Substitutions in a minibinder against a limonene-1,2-epoxide hydrolase domain-containing protein

A helical tyrosine, offering both an aromatic face and a hydrogen-bonding hydroxyl, marks the site studied here on the limonene-1,2-epoxide hydrolase domain-containing protein of Novosphingobium sp. PC22D. The binder is an 89-residue miniprotein. All structures and binding outcomes are computational estimates, and none has been measured.

Target sequence: MKPPDERVALVEAFCEAWSGPDWERIEALLAAEILYLNGPLPPLRGHAAVMNYLQSAGPFDAVRWDILHIARRGDTVLTERVDRMWMDGRTVALPIMGAFRLENGLIAEWRDYFDLASYRAQQTAVD

Starting binder sequence: MTKEELKESLKEIFEIYADEFDGDDLAFLFDNIVYIFVNNGNKSTFSEFTDEDIRQILLVYKVQYGMSEKMKKDVEKVVFKYKKEKKKQ

Here is the predicted structure of the unmutated complex.
């Protein structure tokens, strides 16, 4: 039995931190010069920009990121997941392919790929 | 400029541009901007929040919610004015 991969465990912990969301834990796992690519949206660089943007999306009634598959090559962890968010009677379940490049035990690059039109349609749907 | 004055200035801008938005996008955008610049801006994060950080976020919102370039510049102007005046304290 091989030992647990620390990089995979770090990304699993990051996804789990969203279940609160636990902003203190999320903040602690991002590098100072993090690059965040959020699907087709323009990139964000820098810890302050990324954290302020992420926190602006709430408040949530609940959040759960379900990892379906996870893999690693070198310092990059890849995830297939469904990001679930419940807000004010609305439900979003967004399939995402993510890539996390780690450096010095922190997330240095976070790239999510998803369908923006699907996300926006779900944000406005009732029932 | 106070936080309350910043929020009111942002509200006035949003009222000017409201007809350019469909559905809930105007409300989502306003809540996001108020969170970042009014509610979080007094926690040390805004004082460390560079002009480039602000430009990056507003560019994301421009694409995400369909904010016009003119509206983006009006929002930038008010936020940069607030930030500049806060540094003079």
């Amino acid at each position: 039995m091989k030992p647990p991969d620390e990089r995979v465990a770090l990304v699993e912990a990051f996804c789990e931190a969203w279940s609160g969301p636990d902003w203190e834990r999320i903040e602690a796992l991002l590098a100072a010069e993090i690059l965040y690519l959020n699907g087709p949206l323009p990139p964000l660089r820098g810890h302050a920009a990324v954290m302020n943007y992420l926190q602006s999306a709430g408040p949530f009634d609940a959040v759960r990121w379900d990892i379906l598959h996870i893999a690693r090559r070198g310092d990059t962890v890849l995830t297939e997941r469904v990001d679930r968010m419940w807000m004010d009677g609305r439900t979003v379940a967004l399939p995402i392919m993510g890539a996390f490049r780690l450096e010095n035990g922190l997330i240095a690059e976070w790239r999510d790929y998803f369908d923006l039109a699907s996300y926006r349609a779900q944000q406005t749907a009732v029932d | 400029m106070t936080k309350e004055e910043l929020k009111e200035s942002l509200k006035e801008i949003f009222e000017i541009y409201a007809d350019e938005f469909d559905g809930d996008d105007l409300a989502f955008l306003f809540d996001n901007i108020v969170y970042i610049f009014v509610n979080n801006g007094n926690k040390s994060t805004f004082s460390e929040f560079t002009d480039e950080d602000i430009r990056q976020i507003l560019l994301v919102y421009k694409v995400q919610y369909g904010m016009s370039e003119k509206m983006k510049k009006d929002v930038e102007k008010v936020v940069f004015k607030y930030k500049k005046e806060k540094k003079k304290q």

That tyrosine, target Tyr53, forms a nonpolar patch with the target's loop residues Leu41, Pro42 and Leu44, which the binder's third helix covers. The binder's second helix lies along target Asn52, Gln55 and Ser56 and reaches target Arg90 and Arg120. Below, residues belong to the binder unless assigned to the target. Each step modifies the working design, meaning the best so far, and is compared with it; only improvements are carried forward.

In step 1, modelling indicates that Phe28Asn with Gln56Glu greatly weakens the interface. Phe28 in the second helix originally rests against target Arg90, while Gln56 in the third touches target Leu44 and hydrogen-bonds to the backbone of target Arg45. The variant cannot be placed reliably, perhaps because it lacks both the aromatic ring and glutamine's hydrogen-bond donor.

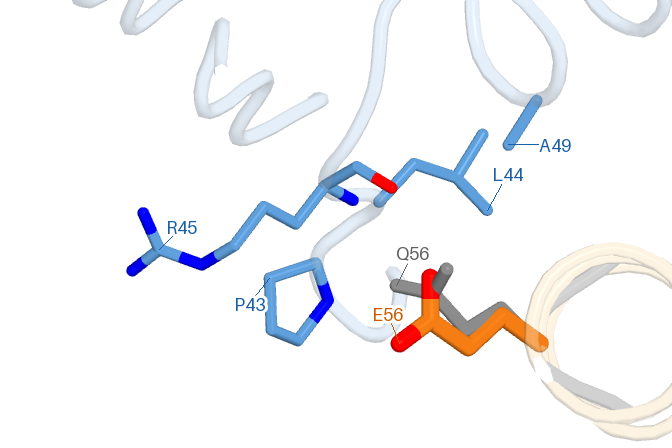
Gln56Glu overlaid on the earlier pose, with the old side chain gray, the new one orange, and target Pro43, Leu44, Arg45 and Ala49 blue. The close-ups each come from a single predicted structure, whose polar contacts are dashed; some don't hold up in repeat predictions, and the text doesn't count them.

Step 2 examines Asn32Gly, Ile36Tyr and Val60Ala, and the prediction is sharply reduced binding. Asn32 and Ile36 normally meet target Ser56, and Val60 sits in the nonpolar patch. No dependable pose emerges; alanine may underfill the patch, and tyrosine may crowd the second helix against the target.

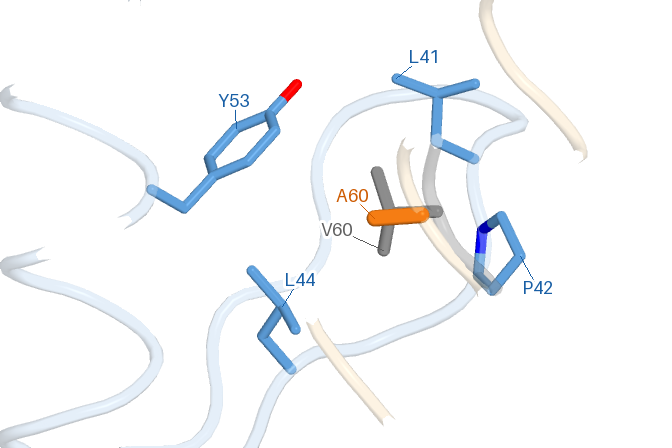
Val60Ala overlaid on the earlier pose beside target Leu41, Pro42, Leu44 and Tyr53.

At step 3, there is reason to expect that Leu59Phe with Val60Ala makes binding much weaker. Both original side chains contact target Pro42, and the variant's position is uncertain. A larger neighbor apparently cannot replace the branched surface that valine presents to the patch.

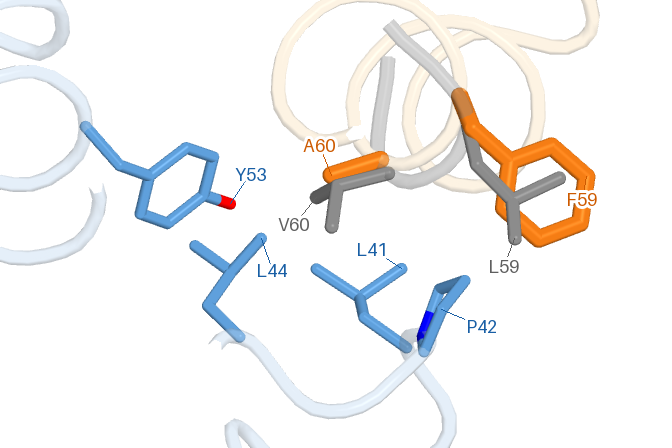
Val60Ala and Leu59Phe with target Leu41, Pro42, Leu44 and Tyr53.

For step 4, the Phe28Val, Ile57Thr and Tyr61Arg variant, the computed verdict is an impaired binder. The pose shifts, and position 28 moves from target Arg90 to target Gln123 and Thr124. Thr57 trades packing on target Ala49 for a hydrogen bond to target Asn52, while Arg61 leaves target Tyr53 and bonds to the backbone of target Ser56. These polar contacts may not repay the lost packing.

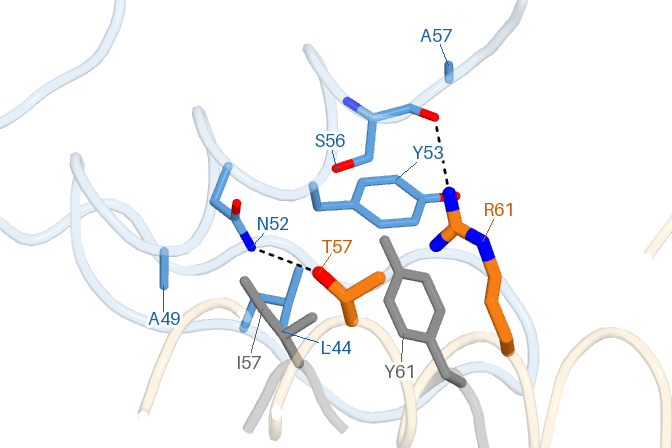
Tyr61Arg and Ile57Thr near target Ala49, Asn52, Tyr53 and Ser56.

In step 5, Tyr35Leu and Ile57Tyr are predicted to leave a far weaker binder. Tyr35 ordinarily lies over target Gln55 and Ser56, and Ile57 against target Ala49. A ring at 57 may be too large so close to the target helix, although there is no trustworthy pose to confirm it.

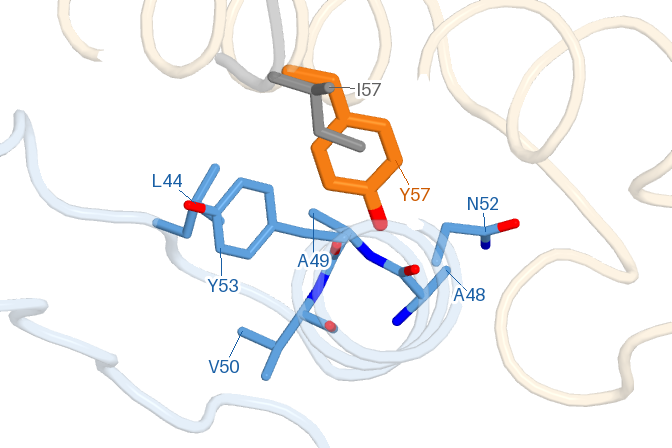
Ile57Tyr overlaid on the earlier pose near target Ala49, Asn52 and Tyr53.

In the Tyr61Glu and Gln64Leu variant of step 6, the binder's modelled hold is much weaker. Both original residues engage target Tyr53, Tyr61 by packing and Gln64 by a hydrogen bond. Removing the ring and the amide together plausibly explains why no clear binding arrangement remains.

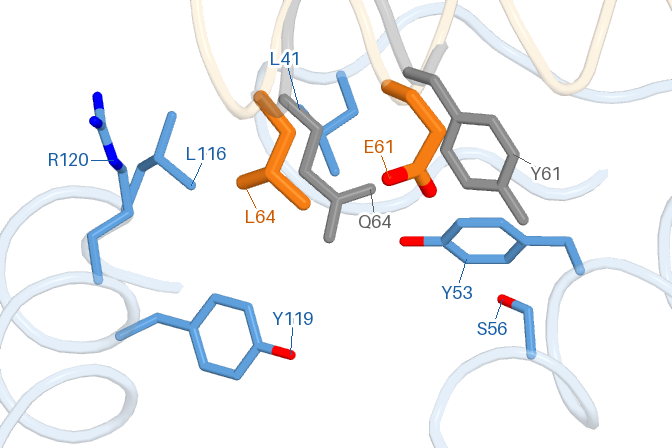
Gln64Leu and Tyr61Glu near target Leu41, Tyr53, Ser56 and Arg120.

Modelling of step 7 suggests that Asp25Thr with Gln56Thr severely weakens the interface. In a shifted pose, Thr25 touches target Thr124 in place of the salt bridge to target Arg120. Thr56 still meets target Leu44 but loses the bond to the backbone of target Arg45. Charge at 25 and reach at 56 may both matter.

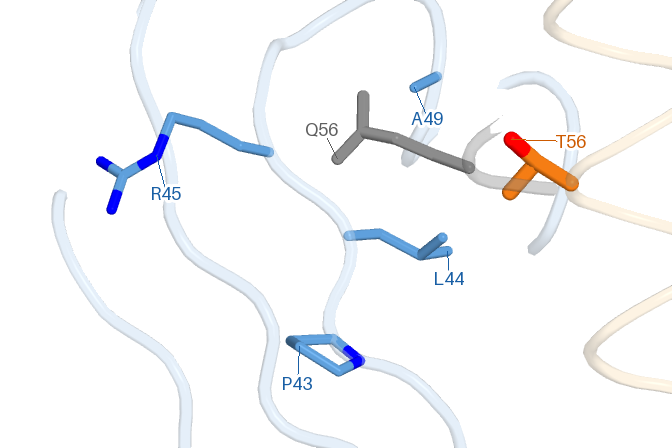
Gln56Thr with target Pro43, Leu44, Arg45 and Ala49.

Step 8 tests Asp24Ile and Asn32Gly, and the prediction is enhanced binding. This becomes the working design. At the edge of the site, Ile24 grazes target Arg90 as well as target Thr124, while Gly32 nearly loses contact with target Ser56 and Val60 leaves target Leu41. These contacts do not explain the gain.

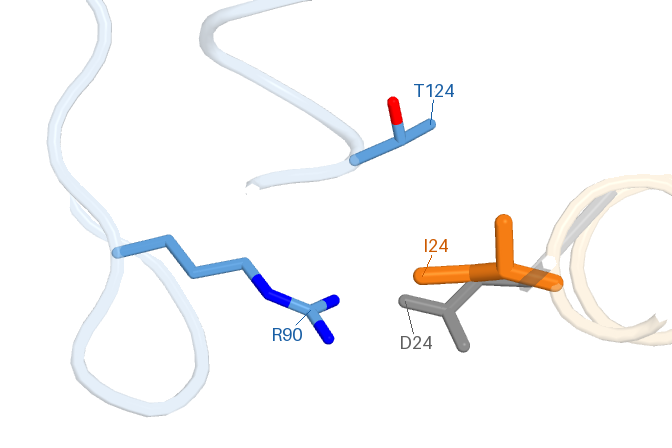
Asp24Ile with target Arg90 and Thr124.

In step 9, Phe28Glu and Ile36Ala can be expected to make binding far weaker. Phe28 now only brushes target Arg90 and Gln123, whereas Ile36 sits against target Asn52 and Ser56. Neither replacement keeps a stable contact, and Asp53 leaves target Ala49, suggesting that the loosening spreads to the third helix.

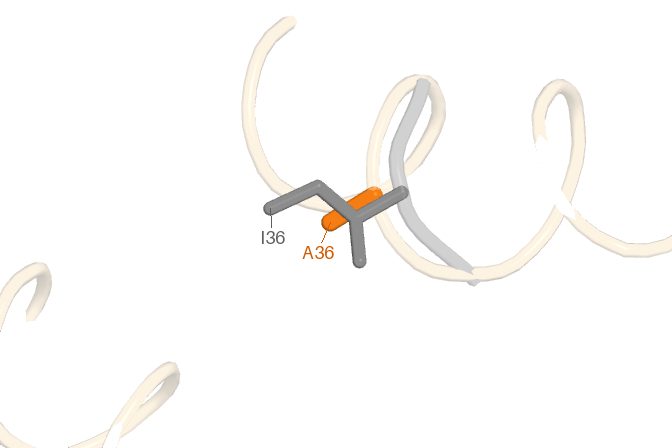
Ile36Ala, with the old binder overlaid on the new pose and no target residue close enough to draw.

The step 10 variant carries Gly41Ala, Val60Leu and Val63Leu, and is computed to be a severely impaired binder. Gly41 lies in the binder's loop near target Asn52 and Gln55, and both valines press on target Pro42. No reliable pose results. Leucines may overfill the patch, or alanine may restrict the loop.

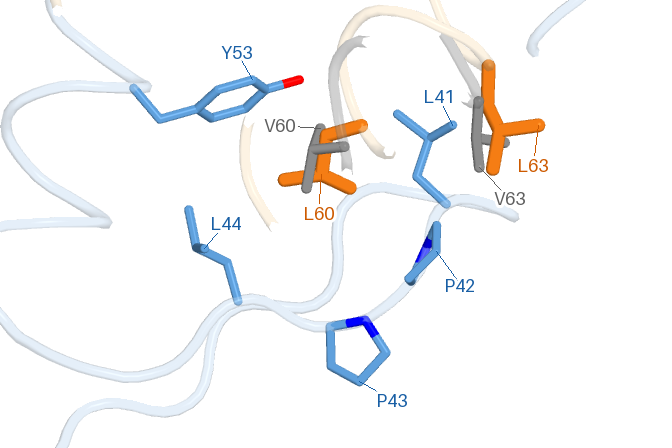
Val60Leu and Val63Leu near target Leu41, Pro42, Leu44 and Tyr53.

At step 11, Tyr35Leu and Gln64Phe leave what is predicted to be a much weaker binder. Its placement is unresolved. Leucine removes the ring covering target Gln55 and Ser56, and phenylalanine cannot reproduce glutamine's hydrogen bond to target Tyr53, a possible cost shared with Leu64 earlier.

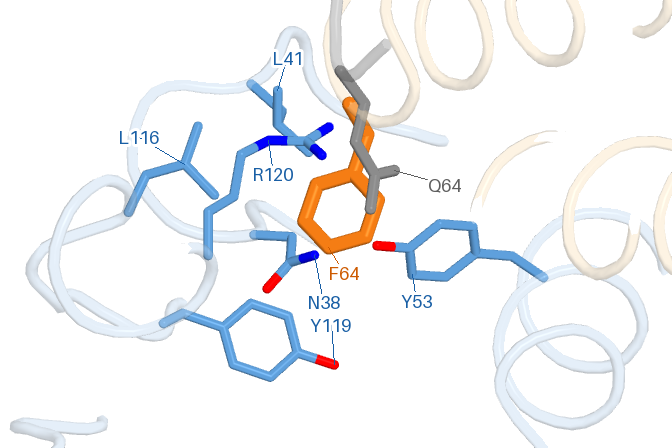
Gln64Phe near target Leu41, Tyr53, Tyr119 and Arg120.

With Gly32Arg, Gln64Glu and Tyr65Phe in step 12, the binder's computed hold is stronger. All three enter the working design. Arg32 restores packing on target Ser56, Phe65 settles against target Arg120, which tyrosine only skimmed, and Val60 regains target Leu41. Glu64 keeps the hydrogen bond to target Tyr53, though its backbone bond to target Arg120 is absent here. Fuller packing around a preserved acceptor may account for the joint gain.

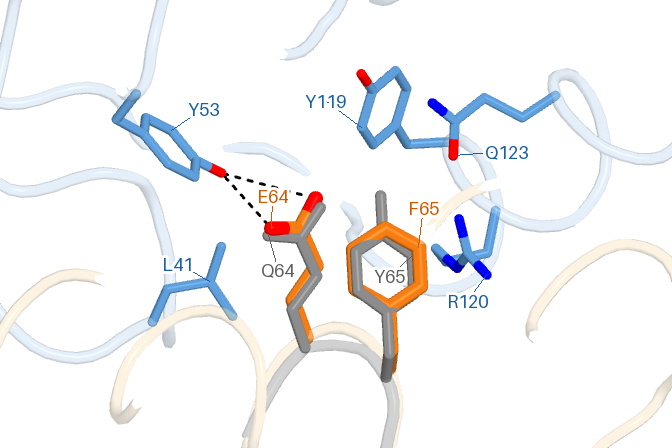
Gln64Glu and Tyr65Phe near target Leu41, Tyr53 and Arg120.

For step 13, the model has Ile24Val, Arg32Tyr and Ile57Leu greatly weakening the interface. The replaced residues contact target Thr124, Ser56 and Ala49, respectively, and the variant finds no convincing pose. A rigid ring at 32 or altered branching at 57 could spoil the fit, but the effects cannot be separated.

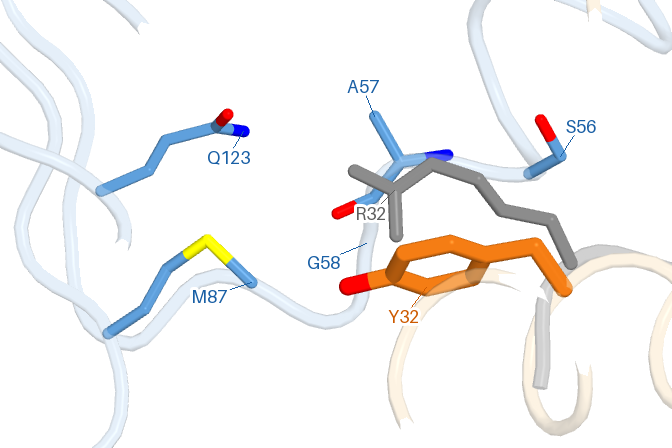
Arg32Tyr overlaid on the earlier pose near target Ser56, Ala57 and Gly58.

Step 14 looks at Leu10Ile and Tyr35Asn, with reduced binding predicted. Position 10, in the first helix, has no lasting target contact either way. Asn35 replaces tyrosine's packing with hydrogen bonds to the backbone of target Ser56 and Gly58. However, Ile36 leaves target Ser56 and Asn42 loses its bonds to target Asn52 and Gln55, which may outweigh the new bonds.

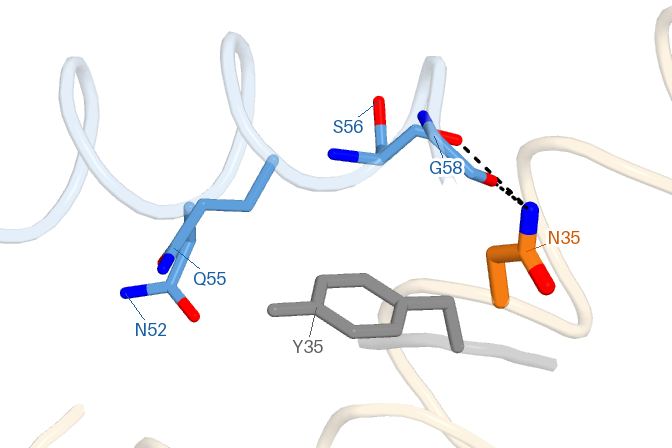
Tyr35Asn with target Asn52, Gln55, Ser56 and Gly58.

At step 15, there is reason to expect that Ile24Asp, Ser44Pro and Phe49Leu leave binding about the same, so they are not kept. Asp24 exchanges contact with target Thr124 for a salt bridge to target Arg90. In the loop, Pro44 gives up a bond to target Glu27 and joins Leu49 against target Ala48 and Asn52, while Thr45 loses both. Gains and losses appear to cancel.

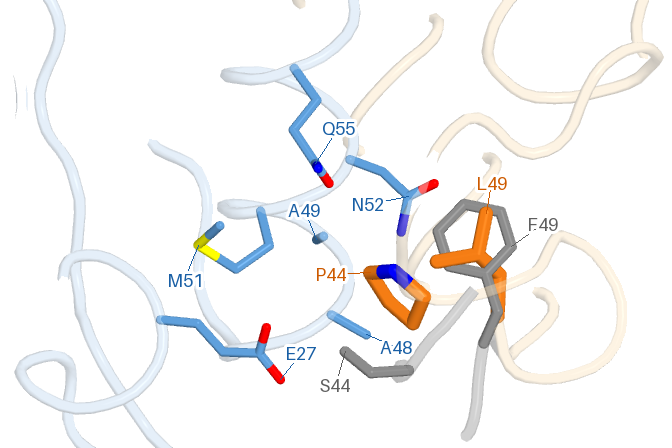
Phe49Leu and Ser44Pro near target Glu27, Ala48 and Asn52.

For the Thr45Arg, Asp53Gln and Phe65Leu variant in step 16, the predicted verdict is a greatly impaired binder. Arg45 moves a loop hydrogen bond from target Asn52 to target Gln55, Gln53 adds one to the backbone of target Arg45, and Leu65 stays on target Arg120. Meanwhile Gln56 loses target Leu44 and Val60 loses target Leu41, so poorer seating of the third helix may be responsible.

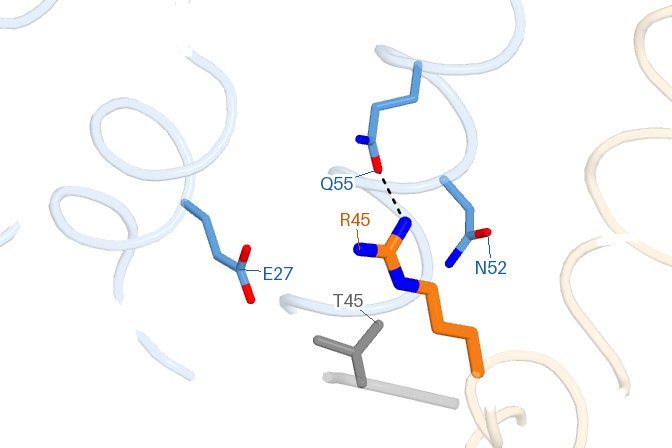
Thr45Arg, with the old binder overlaid on the new pose, beside target Glu27, Asn52 and Gln55.

In step 17, Tyr35Asn, Ile36Ala and Leu59Asn are predicted to leave a stronger binder, which becomes the working design. Asn35 again bonds to the backbone of target Ser56 and Gly58, and the backbone of Ala36 now bonds to target Asn52 and Ser56, where isoleucine had packed. Asn40 gains a bond to target Ser56, Gly41 gains one to target Asn52, and Asn59 largely withdraws from target Pro42. Asn35 and Ala36 each appeared in a poorer variant, so shrinking both together may be what lets the helix approach closely, although a contribution from Asn59 cannot be excluded.

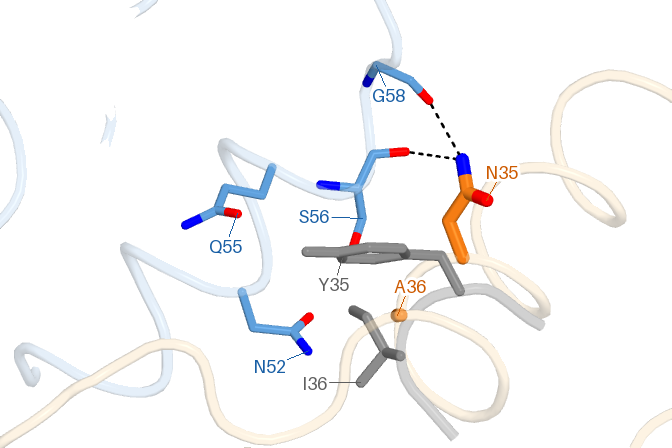
Tyr35Asn and Ile36Ala with target Asn52, Gln55, Ser56 and Gly58.

In the Phe46His, Ser47Trp and Phe49Tyr variant of step 18, the modelled hold is weaker. His46 loses phenylalanine's contact with target Ala32 and His47, and Trp47 finds no steady partner where serine made a glancing one. Tyr49 keeps its packing and adds a hydrogen bond to target Asn52, apparently too little to offset a loop that also detaches at Gly41 and Lys43.

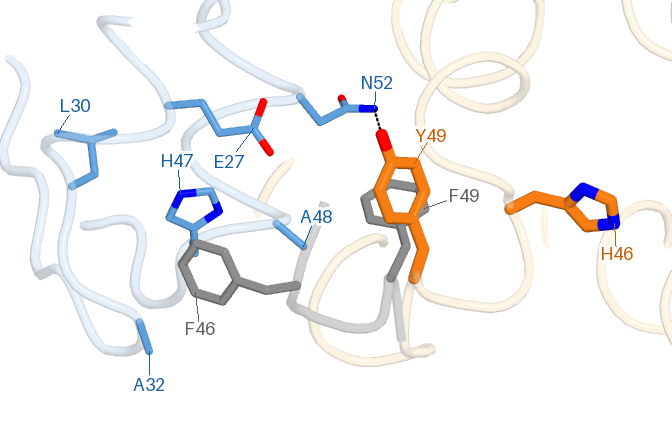
Phe49Tyr and Phe46His near target Ala32, His47, Ala48 and Asn52.

In step 19, modelling indicates that Lys43Trp, Phe46Leu and Tyr61Ala weaken the interface. Position 43 loses target Met51 and Gln55, position 46 loses target Ala32 and His47, and position 61 loses target Tyr53. Hydrogen bonds from Ala36, Asn40 and Gly41 also disappear, suggesting that the packing helps hold this polar network in place.

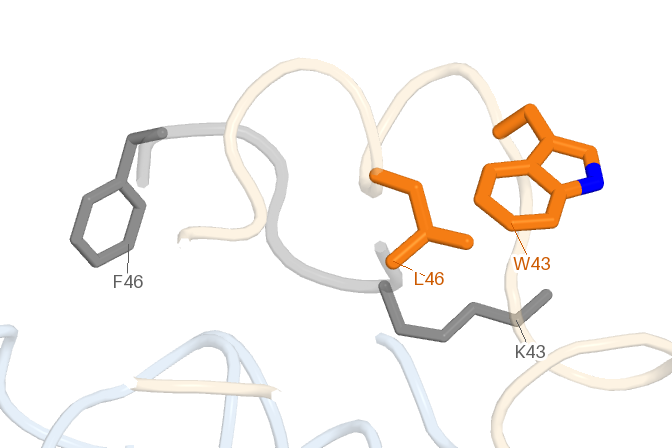
Phe46Leu and Lys43Trp, with the old binder overlaid on the new pose and no target residue close enough to draw.

The best design overall is that of step 17, which has a confidently modelled interface and is predicted to bind far better than the start. It carries Asp24Ile, Asn32Arg, Tyr35Asn, Ile36Ala, Leu59Asn, Gln64Glu and Tyr65Phe.

Final binder sequence: MTKEELKESLKEIFEIYADEFDGIDLAFLFDRIVNAFVNNGNKSTFSEFTDEDIRQILNVYKVEFGMSEKMKKDVEKVVFKYKKEKKKQ

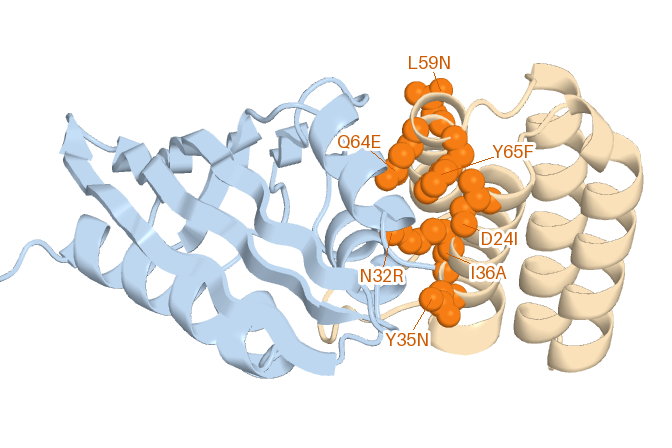
The final complex, with the target pale blue, the binder pale orange and side chains that differ from the start as orange spheres.

Because every step combines substitutions, individual preferences remain inferences. On the third helix, the predictions favor compact valines at 60 and 63 against target Leu41 and Pro42, with Tyr61 and a hydrogen-bond acceptor at 64 engaging target Tyr53. They retain Ile57 and the long amide of Gln56, which reaches the backbone of target Arg45. Target Arg120 is met by an acid at 25 and a phenyl ring at 65. Along target Asn52 to Gly58, they favor a short amide at 35 paired with a small residue at 36, flanked by Arg32 and a loop that keeps Gly41, Lys43 and Phe46. They disfavor variants that resize Val60, make 64 nonpolar, replace Ile57 or swap out the aromatic side chains at 46 and 61, even when a new hydrogen bond is gained in exchange.